Q: The target is cell shape determination protein CcmA, from Bacteria division WOR-3.

Target sequence: MNKDDKIDSVIGKSTTIHGDVKVNGSIKVDGKVEGNVTSKESALIGKESTVKGNISCRSAVVGGKVQGNINAQDVIEFQSGAEMYGDVVCKGLIVEKGVFFEGNCRMSQETKESNK

Starting nanobody, numbered sequentially like the target: EVQLQASGGGLVQAGGSLRLSCAASGSINSDWSVAWYRQSPGKERELVAKSIFPFLIYADSVKGRFTISNDAAKNTVDLQMNSLKPEDTAVYYCNARNLRRVYYAGSGDAVWGQGTQVTVSS

A: All structures and binding effects here are computed, and would take experiments to confirm.

Q: I only have budget for mutants predicted to improve binding. Does V102S qualify?

A: It doesn't; predicted binding drops sharply. Val102, in the binder's CDR3 loop, rests against the target's Gly92, Leu93 and Ile94. With serine, no reliable bound arrangement emerges, probably because a small polar side chain covers this nonpolar patch poorly.

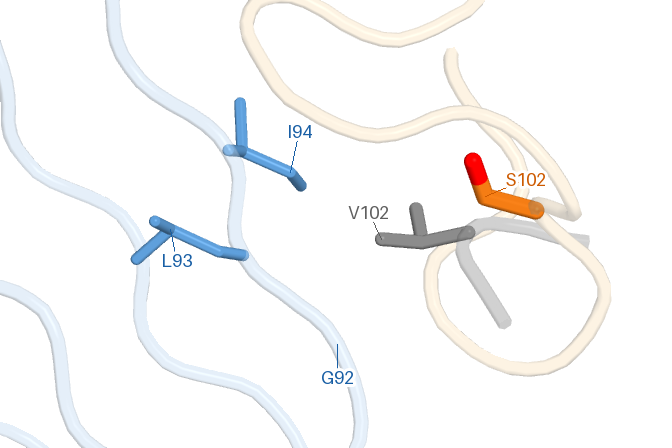
V102S overlaid on the earlier pose, with the old side chain gray, the new one orange, and target Gly92, Leu93 and Ile94 blue. Throughout, dashed lines are the polar contacts of just the one model drawn; some don't hold up in repeat predictions, and the text doesn't count them.

Q: Is the K50M mutant expected to bind worse than the running best?

A: Yes, far worse. Lys50 in CDR2 forms a salt bridge with target Glu77. Methionine has a similar shape but no charge, and the mutant cannot be placed with confidence, which suggests that the charge pair matters.

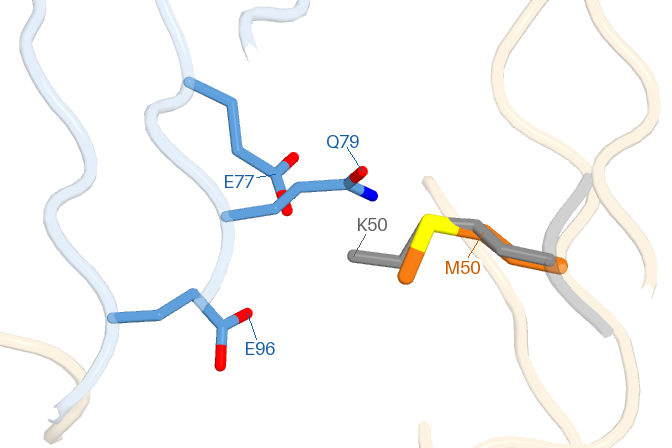
K50M with target Glu77, Gln79 and Glu96.

Q: F55A together with L56F would impair recognition of the target. True?

A: True, modelled recognition is badly impaired, with no convincing fit. In CDR2, Phe55 nestles among target Ile7, Ile27, Ser42, Ala43 and Leu44, while its neighbor Leu56 has no consistent partner. Removing the ring from that largely hydrophobic site is a plausible cause, though the two edits aren't separated.

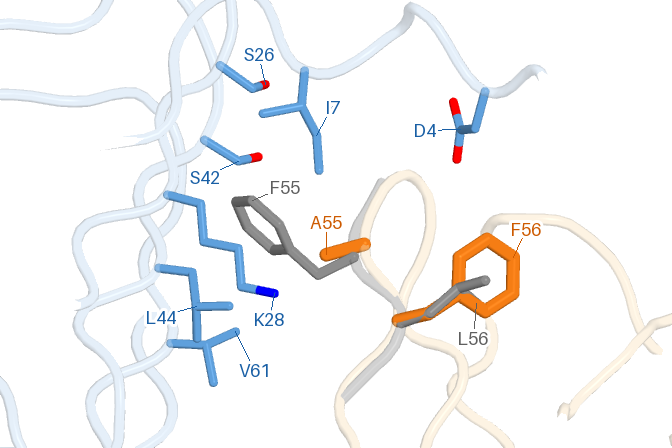
F55A and L56F overlaid on the earlier pose, with target residues including Asp4, Ile7, Ser42 and Leu44.

Q: Is the Y103R mutant a stronger binder?

A: Yes, it is predicted to be stronger, and it becomes the running best. Tyr103 in CDR3 hydrogen-bonds to target Asp74, lies against Val75, Lys91 and Gly92, and has a backbone hydrogen bond with Gln109. Arginine instead forms salt bridges with target Asp74 and Glu110, so a positive charge seems to suit these acidic neighbors.

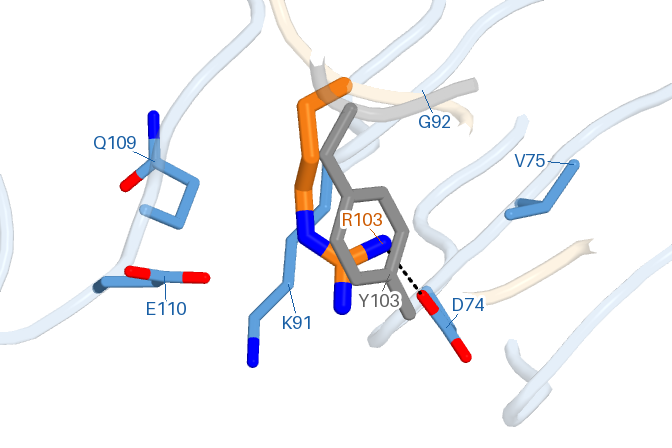
Y103R with target residues including Asp74, Gln109 and Glu110.

Q: Does L99D with R103Y earn a place in my budget?

A: It doesn't; computed binding falls steeply, leaving no dependable pose. Restoring tyrosine gives up the arginine's salt bridges, while aspartate puts a charge where CDR3's Leu99 grazes target Val75 and Ile94. Both edits may contribute, and the binder keeps Leu99 and Arg103.

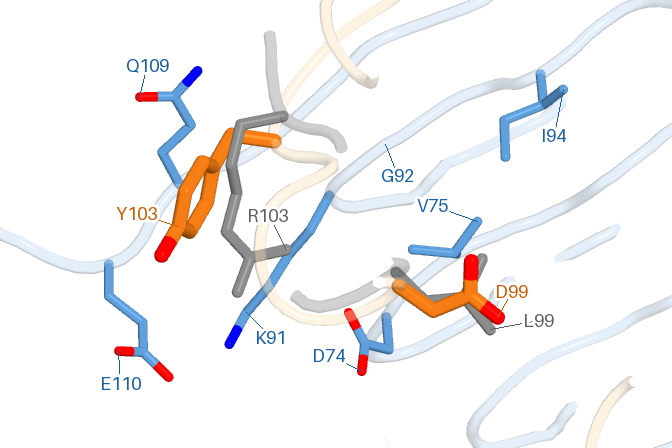
L99D and R103Y with target residues including Asp74, Val75, Ile94 and Glu110.

Q: Is the F55L mutant worse at binding than the running best?

A: Yes, much worse in the prediction. Leucine is hydrophobic too, yet the binder no longer finds a clear position. The site formed by target Ile7, Ile27, Ser42, Ala43 and Leu44 appears to need the size or flat shape of phenylalanine.

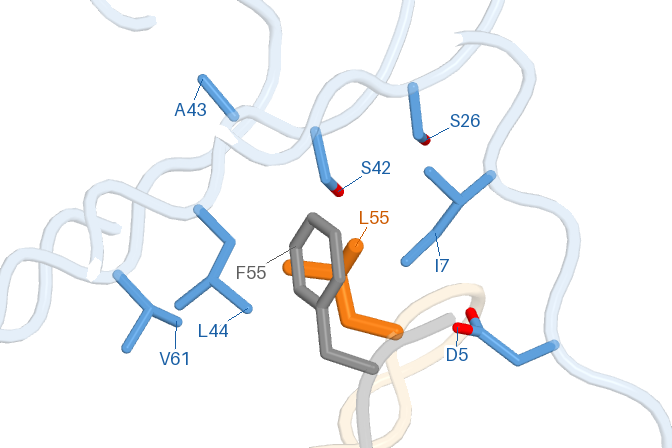
F55L with target residues including Ile7, Ser42, Ala43 and Leu44.

Q: K50V with L56N would impair recognition. True?

A: True, predicted recognition suffers greatly, and the pose becomes uncertain. In the running best, Lys50 pairs with both Glu77 and Glu96 of the target, and binder Leu56 just brushes target Asp4. Losing the charge fits the K50M result, although the asparagine may share the blame.

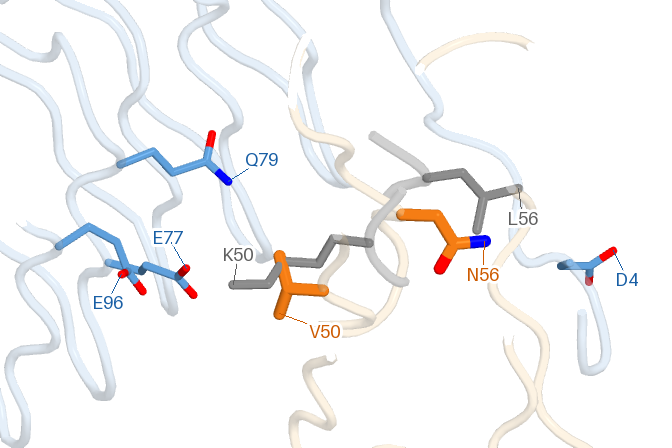
K50V and L56N with target Asp4, Glu77, Gln79 and Glu96.

Q: Is the mutant with F55N and V102L a stronger binder?

A: No, it is modelled as far weaker, without a trustworthy pose. A polar asparagine replaces the ring lying against target Ile7, Ile27 and Leu44, and a longer leucine replaces the valine beside target Val75, Gly92 and Ile94. Either could spoil the fit.

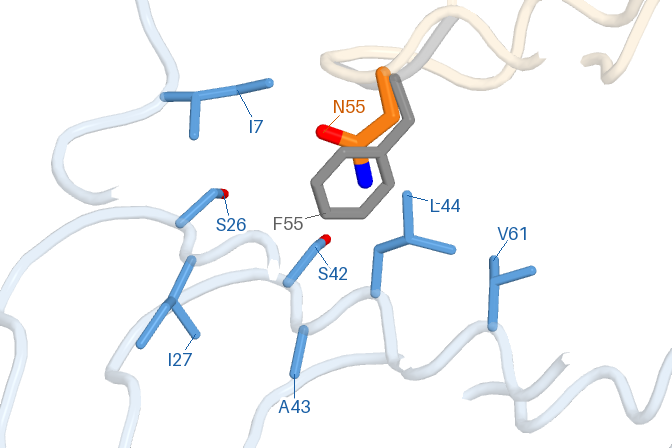
F55N overlaid on the earlier pose, with target residues including Ile7, Ile27 and Leu44.

Q: Does V102L alone qualify for my budget?

A: It doesn't; predicted binding goes down a long way. Leucine still reaches target Val75 and Ile94 but loses Gly92. The binder shifts, and its Phe53 comes away from target Lys6. The site seems to fit valine too closely to accept a longer side chain.

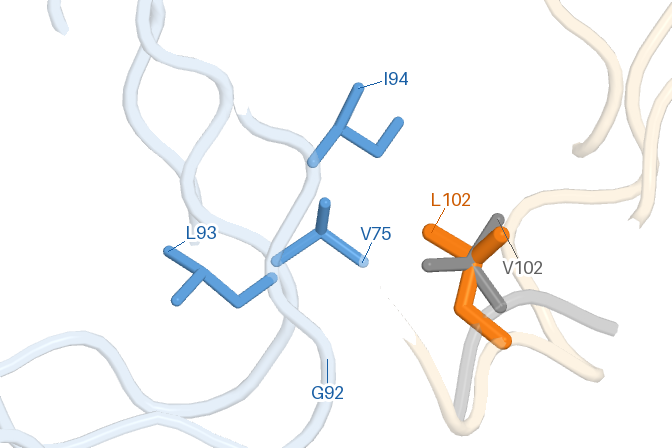
V102L with target Val75, Gly92, Leu93 and Ile94.

Q: Is the mutant with V34T and G106T worse than the running best?

A: No, it is predicted to bind better, and both edits carry forward. Position 34 in CDR1 has no lasting target contact before or after. Thr106 in CDR3 skims target Val95 and Glu96, where glycine has no steady contact. Nearby, the binder's Arg103 and Ala105 gain backbone-to-backbone hydrogen bonds with target Leu93, and its Tyr104 settles against that same residue. Threonine favors extended backbones and may help CDR3 pair with this target strand, but neither edit can be credited alone.

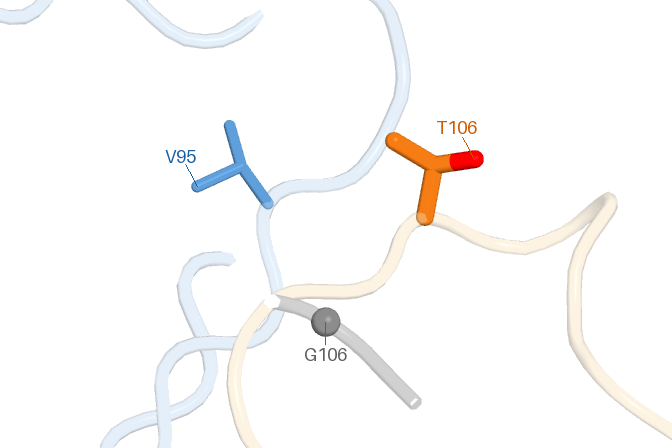
G106T with target Val95, the old binder overlaid on the new pose.

Q: V102I with S107P would impair recognition. True?

A: True, computed recognition is severely impaired. Isoleucine keeps valine's contacts with target Gly92 and Ile94, and binder Arg103 gains one with target Gln109. However, CDR3's Ser107 has a backbone hydrogen bond with target Glu96, which proline merely leans on. Proline's missing amide hydrogen, isoleucine's extra bulk, or both could be responsible.

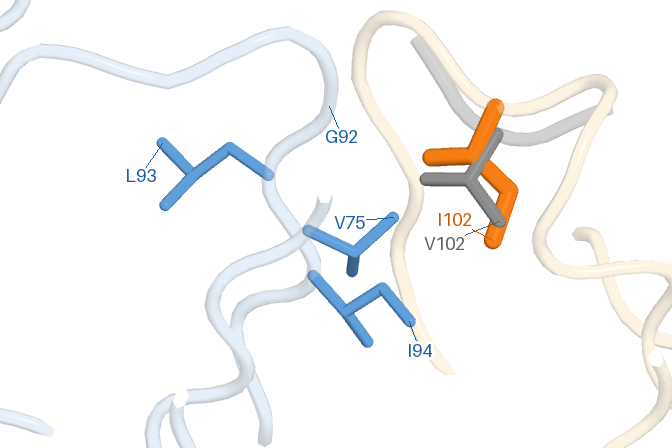
V102I with target Val75, Gly92, Leu93 and Ile94.

Q: Is the V102W mutant a stronger binder?

A: No, it is expected to be far weaker. Tryptophan loses target Ile94 and hardly reaches Gly92, presumably because it is too large to sit where valine does. A new salt bridge from binder Arg100 to target Asp74 doesn't compensate.

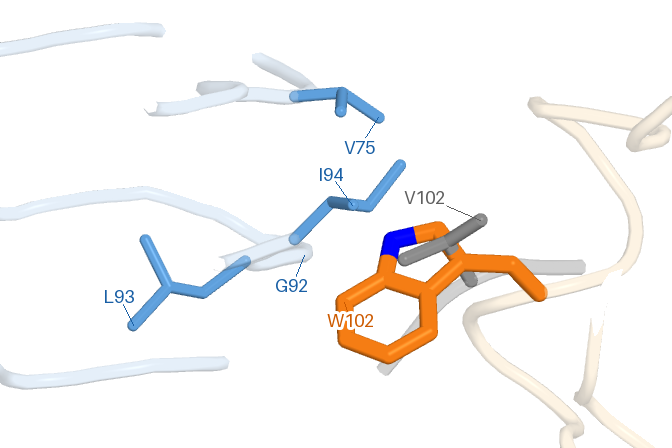
V102W with target Val75, Gly92, Leu93 and Ile94.

Q: On my budget for improved binders, does P54V qualify?

A: It qualifies; predicted binding goes up, making this the running best. Pro54 in CDR2 touches target Ile7, whereas valine lies against Lys6. Binder Ile52 gains contact with target Glu77, and binder Phe53 gains a backbone hydrogen bond with target Lys3 and contact with Ser42. Releasing proline's backbone constraint may let the loop settle more closely.

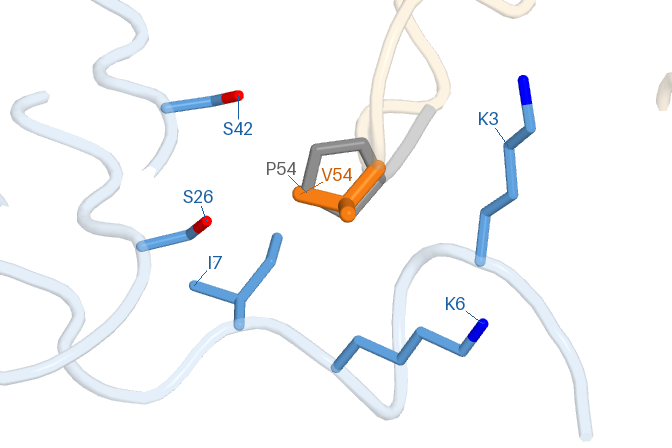
P54V with target residues including Lys3, Lys6, Ile7 and Ser42.

Q: Is the L56E mutant worse at binding than the running best?

A: No, they're comparable in the prediction, so Leu56 stays. The leucine now rests on target Lys3 and Asp4, while glutamate finds no regular partner. The binder's Ser51 and Phe53 lose hydrogen bonds to target Lys3, and its Val54 picks up target Asp5. These contacts near the start of the target chain may contribute little.

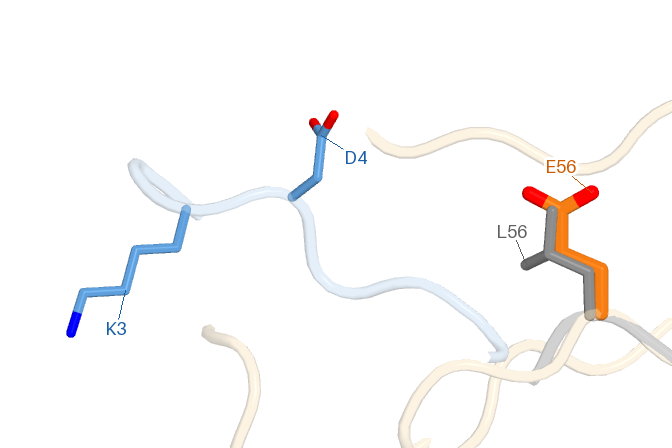
L56E with target Lys3 and Asp4.

Q: A105P with T106G would impair recognition. True?

A: Not true; modelled recognition stays about steady, and the running best is unchanged. Both positions lose touch with the target, including Ala105's backbone hydrogen bonds to target Leu93 and Val95. The binder also loses Arg103's bond to target Leu93, Tyr104's contact with target Met107, and Lys50's packing against target Glu77. In return, binder Tyr37 hydrogen-bonds to target Glu96, binder Val102 meets target Val75, and binder Arg103 forms a salt bridge with target Asp74. These gains may offset the lost strand pairing.

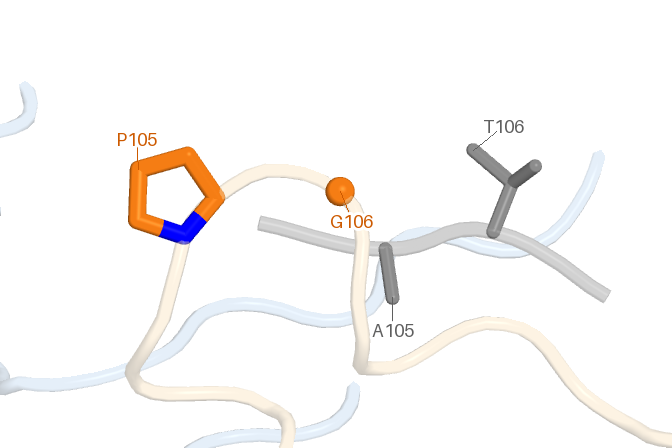
A105P and T106G, the old binder overlaid on the new pose, with no target residue close enough to draw.

Q: Is the T106R mutant a stronger binder?

A: No, it is predicted to bind about as well, so Thr106 stays. Either side chain only glances off target Val95, which may explain the tolerance. Elsewhere, binder Asn70 gains contact with target Met1, while binder Ser51 and Leu56 let go of target Lys3.

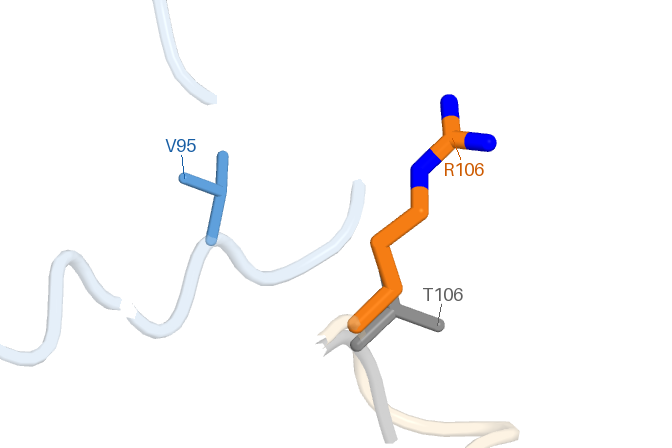
T106R with target Val95.

Q: Which design is best overall?

A: The one carrying V34T, P54V, Y103R and G106T. It is predicted to bind far better than the start, with a confidently modelled interface.

Final sequence: EVQLQASGGGLVQAGGSLRLSCAASGSINSDWSTAWYRQSPGKERELVAKSIFVFLIYADSVKGRFTISNDAAKNTVDLQMNSLKPEDTAVYYCNARNLRRVRYATSGDAVWGQGTQVTVSS

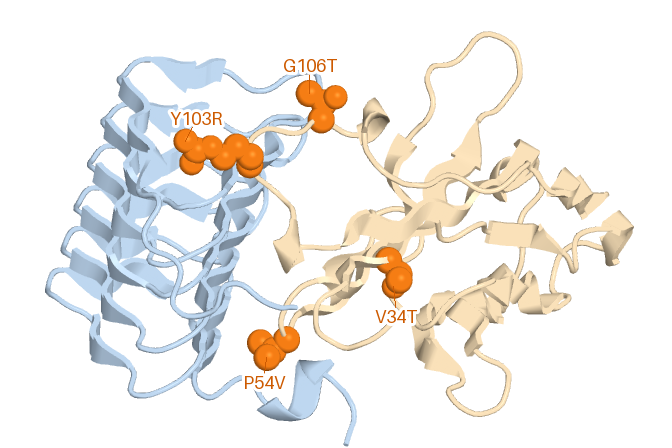
The whole final complex, with the target pale blue, the binder pale orange, and side chains that differ from the start as orange spheres.

Q: What does this target want from a binder?

A: The predictions favor three anchors on the binder: a positive Lys50 against target Glu77, an aromatic Phe55 among target Ile7, Ile27 and Leu44, and a compact, nonpolar Val102 against target Gly92 and Ile94. They disfavor neutral replacements at 50, smaller side chains at 55, and either polar or bulkier ones at 102. Even leucine fares badly at 55 and 102.

Around these anchors, they favor valine over proline at 54 and arginine over tyrosine at 103. In the final design, that arginine's salt bridges give way to backbone pairing with target Leu93 and contacts with Met107 and Gln109. The threonines at 34 and 106 are favored as a pair, with CDR3 running along target Leu93 to Glu96, although other contacts seem able to replace part of that pairing. Binder positions 56, 105 and 106 tolerate some change, while proline at 107, seen only alongside V102I, calls for caution.